Charged side chains and exposed backbone give up favorable contacts with water when a binder covers them, while hydrophobic side chains gain from burial. A site that mixes them asks for different chemistry at neighboring positions. That is the problem posed here by a YraN family protein from Sneathiella, and the binder is a nanobody.

Target sequence: MTADQLESKRLHFKKGQRAETVAAFYLRLKGYRIVARQLKTPQGEIDIIAKKGQTLIAVEVKFRPSLEEGLLAVSQLQQQRISRALCNLTAKKSQYSQMDLRHDVIVVRNFKSRPIHVKNAW

Starting nanobody: QVQLVESGGGSVQAGGSLRLSCAASGYTSSLDLLGWFRQAPGKEREGVAALSKLLGITYYADSVKGRFTVSLDNAKNTVYLQMNSLKPEDTALYYCAADPDVSLQMLRPTVYDYWGQGTQVTVSA

A model of the two together, with the target as the first chain:
Amino acid sequence: MTADQLESKRLHFKKGQRAETVAAFYLRLKGYRIVARQLKTPQGEIDIIAKKGQTLIAVEVKFRPSLEEGLLAVSQLQQQRISRALCNLTAKKSQYSQMDLRHDVIVVRNFKSRPIHVKNAW
Amino acid sequence: QVQLVESGGGSVQAGGSLRLSCAASGYTSSLDLLGWFRQAPGKEREGVAALSKLLGITYYADSVKGRFTVSLDNAKNTVYLQMNSLKPEDTALYYCAADPDVSLQMLRPTVYDYWGQGTQVTVSA
């Protein structure tokens, strides 16, 4: 891996962290309460867990120039891992056991446009 | 901040047609998903037809494909459900629903934050 390749990966990582922060702020503006961010479990990692009313959501955040590219960036394997991780969380914490589960994607296209929030992305 | 009012329900004989209207008021410029749901006595609420402004697509339940058409008049902030070739099985309370966010599962009730009070459609044999 060249020095140029390492710098490019570092810049992508920084944009990913900024995109997740933007997504979390956007969720708060819509009345969600953030439960956790970057939750790591044996089943997988969830970028954002949030709740609103009786709904608990796992949100995957993608920094992509379009909605279509953002949705395509979430593989079926990643979807399965996130779904299992969210389900396992509700099995372990009684406060979430009766909540409706949802899996969402937030696509941050740039840092000037509103994010696109896709409910029930899978 | 968004209010939805359905109209156009009524009684019709099988094979007939009805057009439902849903007038949206309030902060309607933020809306993306617009959908129609129905609930018959003793049954769960089910999605019938929906559209997404951002995605530019419409989606229909299998039971109504080819018979029902959802459409939007942006100037009037009104979504319509044209129902043709009506069957007794279509008898239900029909609800309009709306949401500012996108979904690929447009017929799931849980994706919609705003709901109307419903309009009755009765189809007699």

Numbering is sequential along each chain and follows no antibody scheme. All structures and effects on binding are computed by a model, and none is measured.

At the start, the nanobody's CDR3 loop lies along target H117 to N120, with acidic side chains facing target K30, K52 and K119, while CDR2 touches target I116. Each step mutates the baseline, the best design so far. Residues belong to the binder unless marked as the target's.

Problem. What does D101N+S103H, in CDR3, do to the starting design?

Solution. Predicted affinity is lower. D101 forms salt bridges with target K30 and K119, and S103 hydrogen-bonds to the backbone of target K119. The mutant cannot be placed reliably, so its contacts are unknown. Lost charge or added bulk could be responsible.

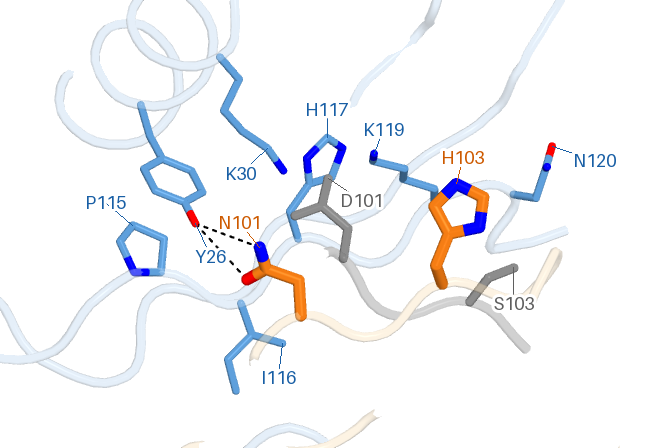
D101N+S103H near target K30, H117 and K119, with old side chains gray, new ones orange and target residues blue. The close-ups each come from a single predicted structure, whose polar contacts are dashed; a bond that most other predictions lack is treated as absent in the text.

Problem. How does D101E fare?

Solution. It is predicted to bind more weakly, and its position on the target is uncertain. Glutamate keeps the charge but is a methylene longer, which suggests that pairing with the target's lysines depends on reach too.

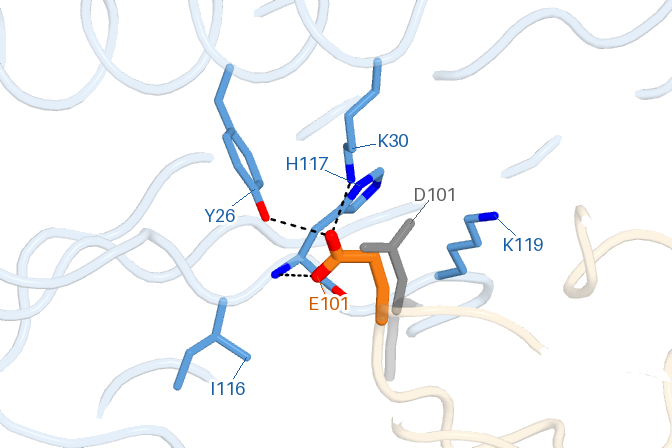
D101E near target K30, H117 and K119.

Problem. What follows from V102P in CDR3?

Solution. Predicted affinity is higher, and this becomes the baseline. Valine makes backbone hydrogen bonds with target H117 and K119. Proline, lacking an amide hydrogen, keeps only the bond to target K119, but rests against target H117 and V118. L54 gains contact with target L67, and L104 with target A121, while some contacts of S103, Q105 and V111 disappear. The ring may hold the loop in a favorable shape.

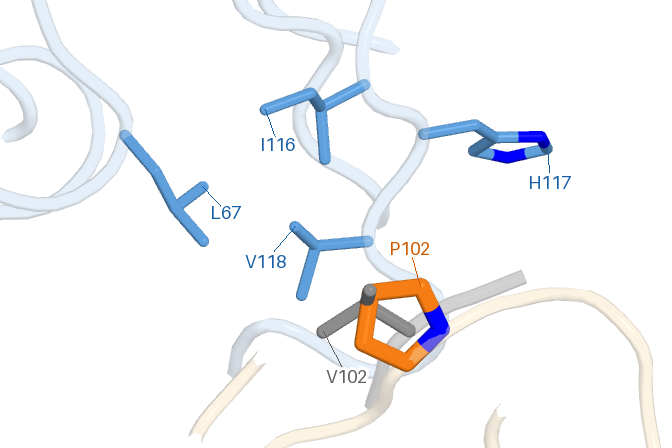
V102P beside target I116, H117 and V118.

Problem. What is the effect of S103Q?

Solution. Predicted affinity is much lower, and no dependable complex emerges. Serine's short hydroxyl reaches the backbone of target K119, and a longer side chain probably cannot fit so close to the strand.

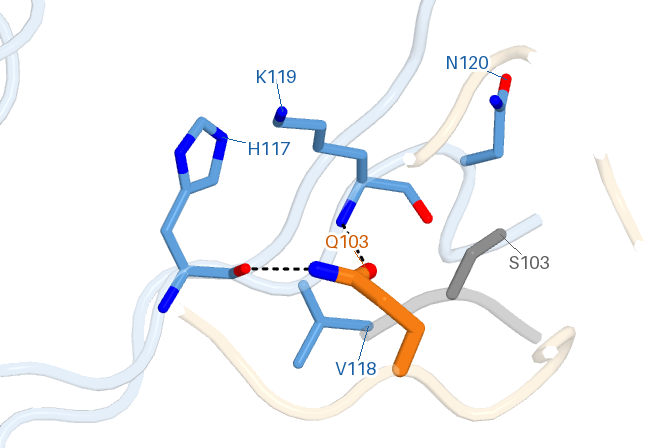
S103Q near target V118, K119 and N120.

Problem. In CDR2, what does L55M do?

Solution. Predicted affinity is about the same, so leucine stays. Either side chain only grazes target L67, leaving little to gain or lose.

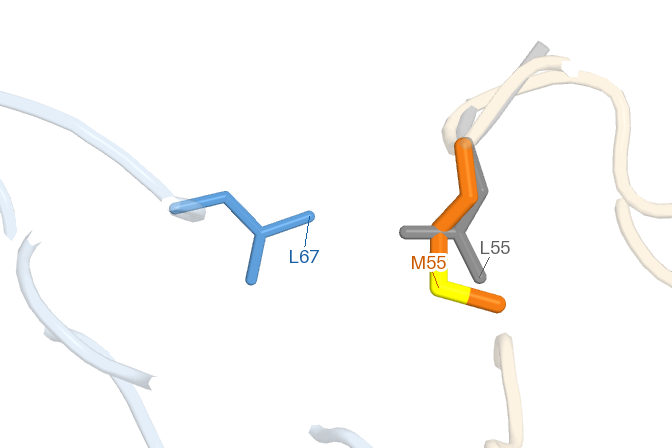
L55M beside target L67.

Problem. How does the CDR3 pair Q105R+T110N compare with the baseline?

Solution. It is predicted to bind much more tightly, and both mutations are kept. Q105 touches target N120 and hydrogen-bonds to the backbone of target W122. R105 instead pairs backbone to backbone with target N120 and lies against it and target W122, as arginine's long, flat-ended side chain can.

T110 has no lasting contact, whereas N110 hydrogen-bonds to target D100 and N120 and, through backbone, to target R102. S103 and V111 also regain contacts with target K119. This step cannot divide the credit between the mutations.

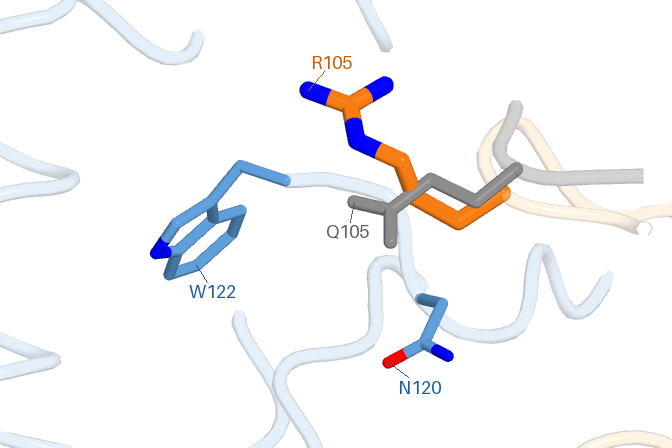
Q105R beside target N120 and W122.

Problem. What happens with P102G+R105V?

Solution. Predicted affinity is far lower. Glycine restores the backbone bond to target H117 but loses contact with target V118. Valine still touches target N120, without the backbone bond or the reach to target W122. R108 gains a hydrogen bond to target N120, yet a looser loop or reduced packing seems to matter more. Either mutation could be the cause.

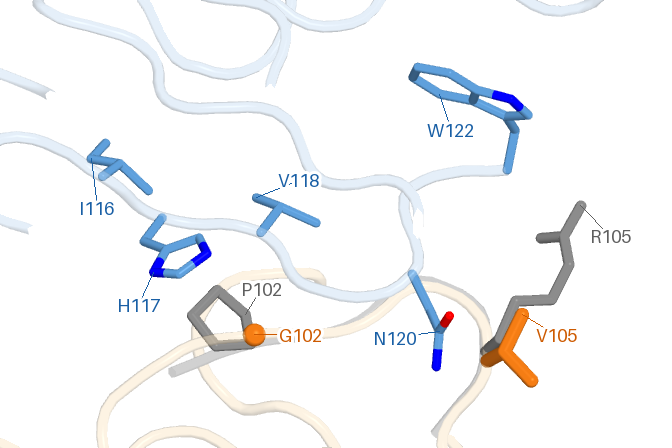
P102G+R105V near target H117, V118, N120 and W122.

Problem. What does D99L, in CDR3, change?

Solution. The mutant is predicted to bind much more weakly. Aspartate forms a salt bridge with target K119, which leucine merely brushes. R105 loses its backbone bond to target N120, and N110 lets go of target D100, although L55 settles against target L67. The charge pair may help position the wider loop.

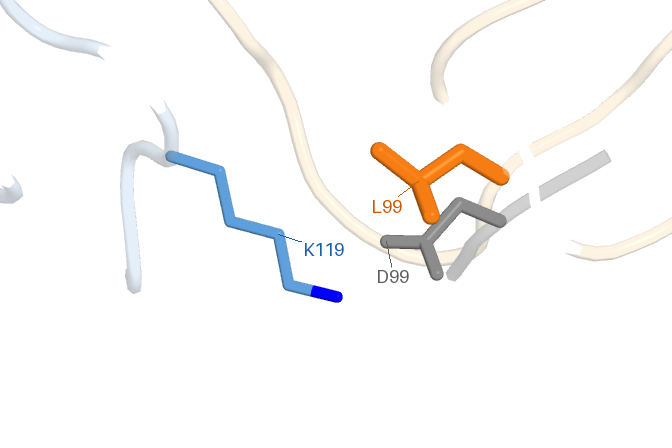
D99L beside target K119.

Problem. Where does P102S+S103K leave the design?

Solution. Its predicted affinity is much lower, with no trustworthy arrangement of the complex. Serine gives up the ring that rests on target V118, and lysine replaces a short hydrogen-bonding group with a long positive one near target K119. Either could be harmful.

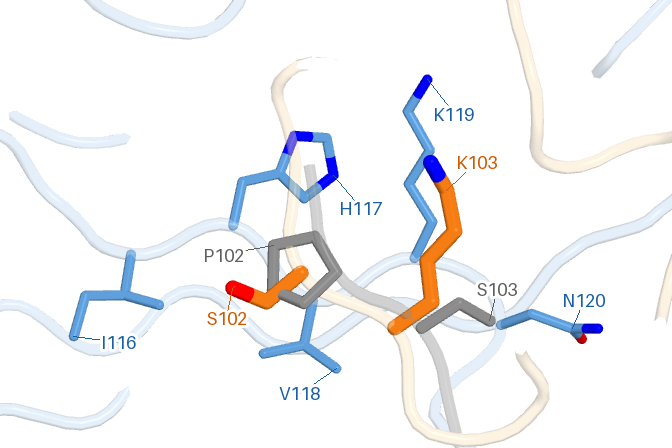
P102S+S103K near target H117, V118 and K119.

Problem. What is expected of V111H in CDR3?

Solution. Much weaker binding is predicted. Valine sits against target K119 and N120. Histidine keeps the contact and backbone hydrogen bond with target K119 but leaves target N120. S103 loses its packing against target K119, and N110 its hold on target D100, suggesting that the larger, polar ring displaces its neighbors.

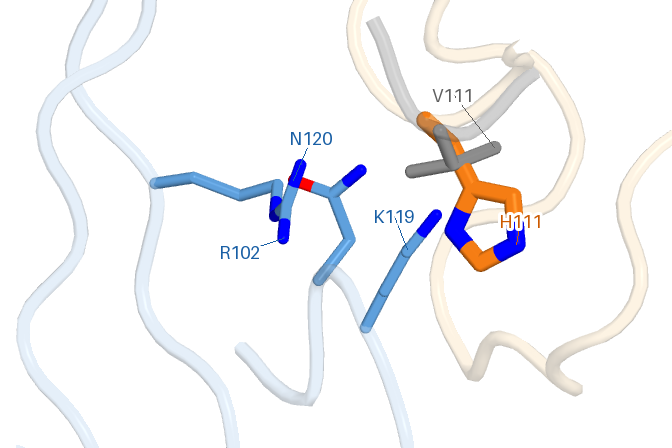
V111H among target R102, K119 and N120.

Problem. How does P102Y fare?

Solution. Predicted affinity is far lower, and the model cannot settle on a bound position. Proline lies against target V118 where the backbones meet, so there may be no room for tyrosine.

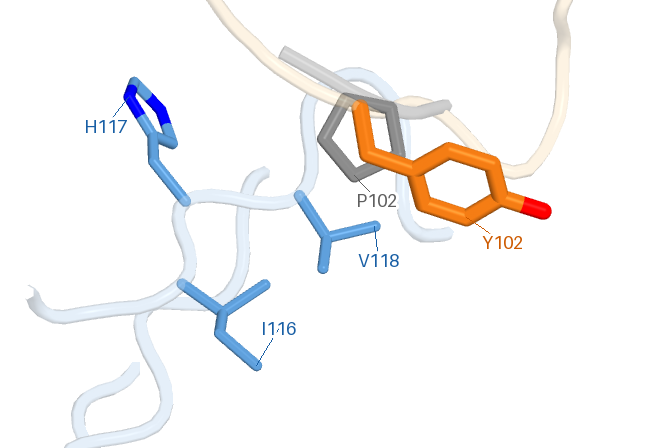
P102Y near target I116, H117 and V118.

Problem. What does L104I do in CDR3?

Solution. This design is predicted to bind more tightly and becomes the baseline. Leucine contacts target L71 and A121, and isoleucine adds target V118. Branching nearer the backbone appears to suit this hydrophobic patch. D113 loses its salt bridge with target K52 along the way.

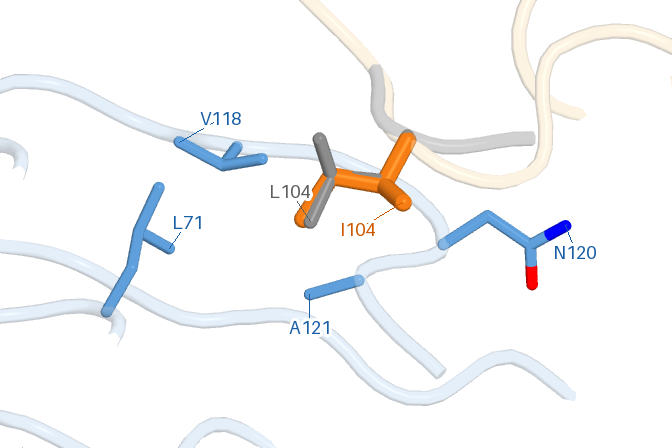
L104I among target L71, V118 and A121.

Problem. What is the result of N110G?

Solution. Predicted affinity is much lower. Asparagine hydrogen-bonds to and lies against target D100 and R102, while glycine keeps only a faint touch on target R102. I104 also loses target L71. Asparagine evidently contributes here, although a comparison with glycine does not tell us its share of the earlier gain over threonine.

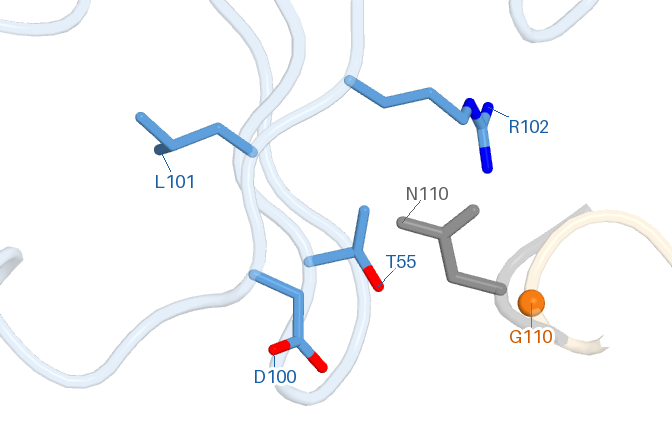
N110G near target D100, L101 and R102.

Problem. With I104 in place, what does P102Y do?

Solution. It is again predicted to bind far more weakly, without a reliable placement. Proline here fits against target H117 and V118, and the change at 104 apparently does nothing to accommodate tyrosine.

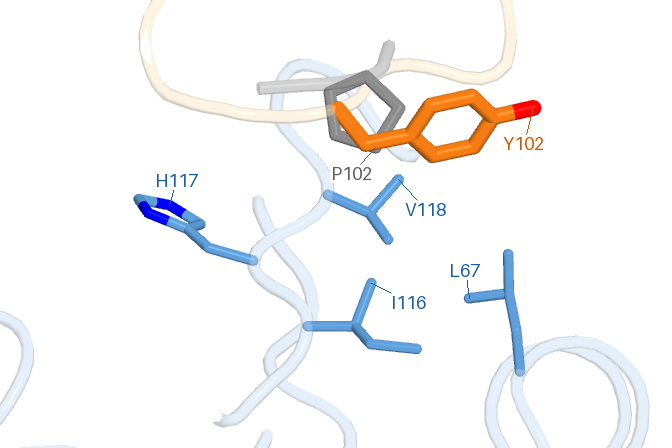
P102Y near target L67, H117 and V118.

Problem. And P102Q?

Solution. Predicted affinity is much lower here too, and the complex is uncertain. Glutamine is slimmer than tyrosine, but flexible and polar. With valine also trailing proline, the position seems to favor a compact, nonpolar residue that restrains the backbone.

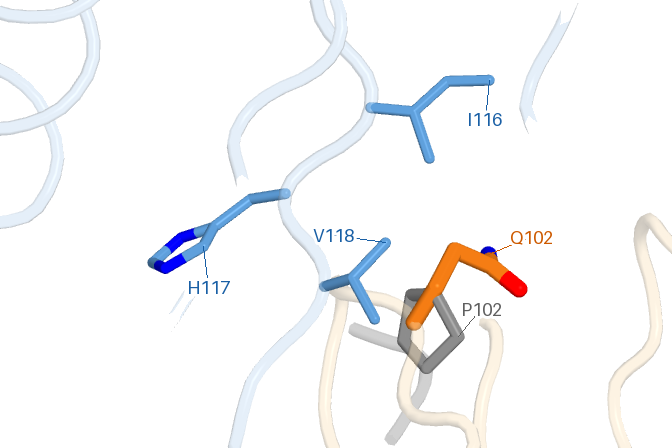
P102Q near target I116, H117 and V118.

Problem. What comes of D113T, toward the end of CDR3?

Solution. Predicted affinity is essentially unchanged, and aspartate stays. In this baseline D113 only skims target K52 and K119, and threonine skims the latter. So marginal a charge seems dispensable.

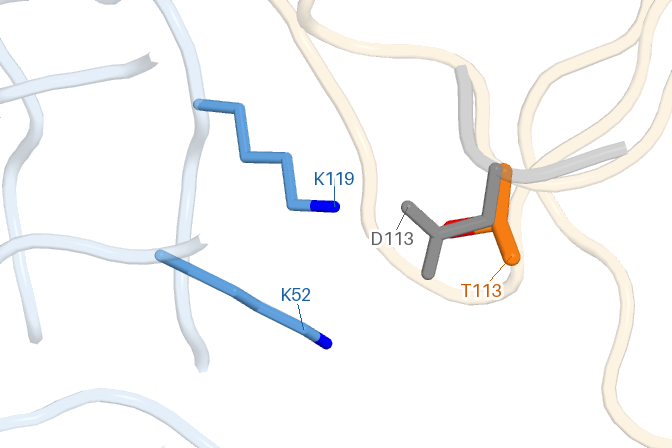
D113T near target K52 and K119.

Problem. How does V111D compare?

Solution. It is predicted to bind much more weakly. Where valine rests against target K119 and N120, aspartate gains a salt bridge with target R102 and hydrogen bonds with target K119 and N120. However, D101 loses its salt bridge to target K119, I104 shifts from target L71 toward the strand, and R105 loses its backbone bond to target N120. As with histidine, a polar replacement appears to disturb the surrounding fit.

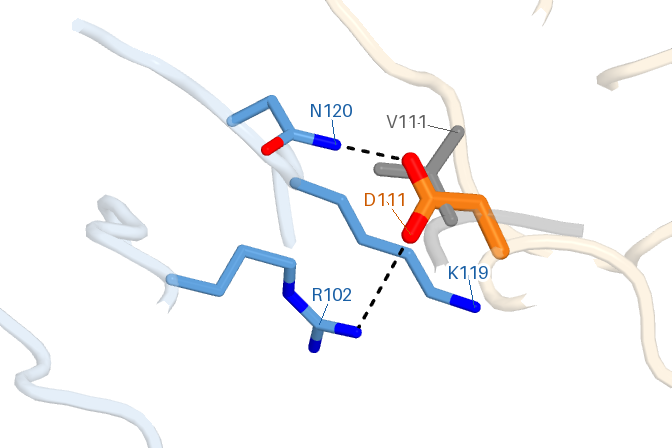
V111D among target R102, K119 and N120.

Problem. What is the effect of D99N?

Solution. Predicted affinity is far lower. Asparagine has nearly the same shape and still touches target K119, but a neutral hydrogen bond replaces the salt bridge. Together with D99L, this points to a need for the charge itself.

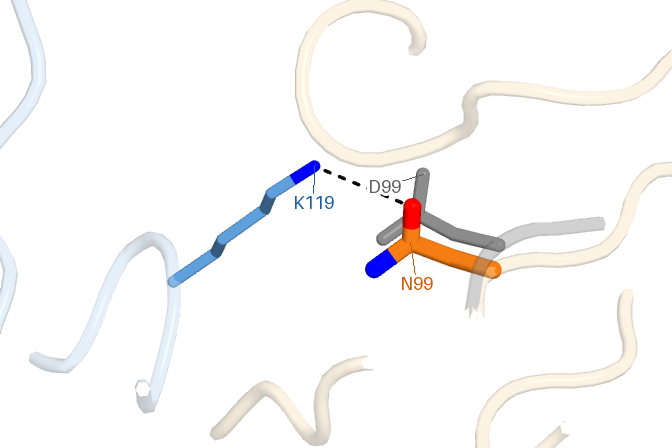
D99N beside target K119.

The best design overall carries V102P+L104I+Q105R+T110N. It is predicted to bind much more tightly than the start, with a confidently modelled interface.

Final nanobody: QVQLVESGGGSVQAGGSLRLSCAASGYTSSLDLLGWFRQAPGKEREGVAALSKLLGITYYADSVKGRFTVSLDNAKNTVYLQMNSLKPEDTALYYCAADPDPSIRMLRPNVYDYWGQGTQVTVSA

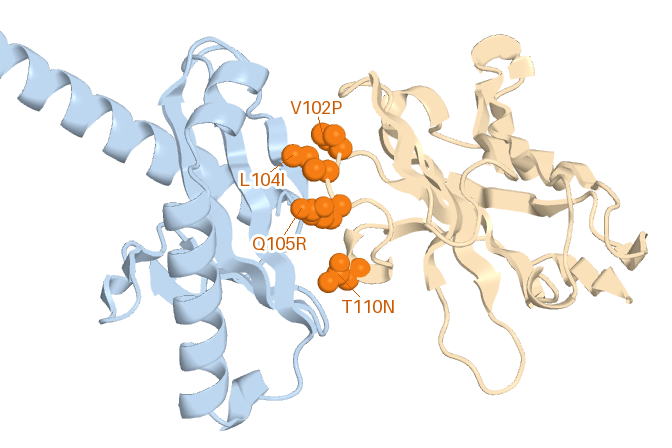
The final complex, with the target pale blue, the binder pale orange and side chains that differ from the start as orange spheres.

The predictions favor a CDR3 that follows the target's backbone from H117 to N120 and surrounds target K119. They favor a negative charge at 99 and aspartate at 101, which also reaches target K30. Along the strand they prefer proline at 102, a small hydrogen-bonding serine at 103, and isoleucine at 104 against target L71, V118 and A121. Arginine at 105, lying against target N120 and W122, is favored together with asparagine at 110, which engages target D100 and R102. Position 111 suits a compact, nonpolar valine.

R108 pairs with target D100 and L54 touches target L67 and I116, but neither is varied here. Positions 55 and 113 tolerate the substitutions tried. The predictions argue against neutralizing 99, lengthening 101 or 103, replacing the proline, stripping the side chain from 110, or making 111 polar, even when that adds a salt bridge.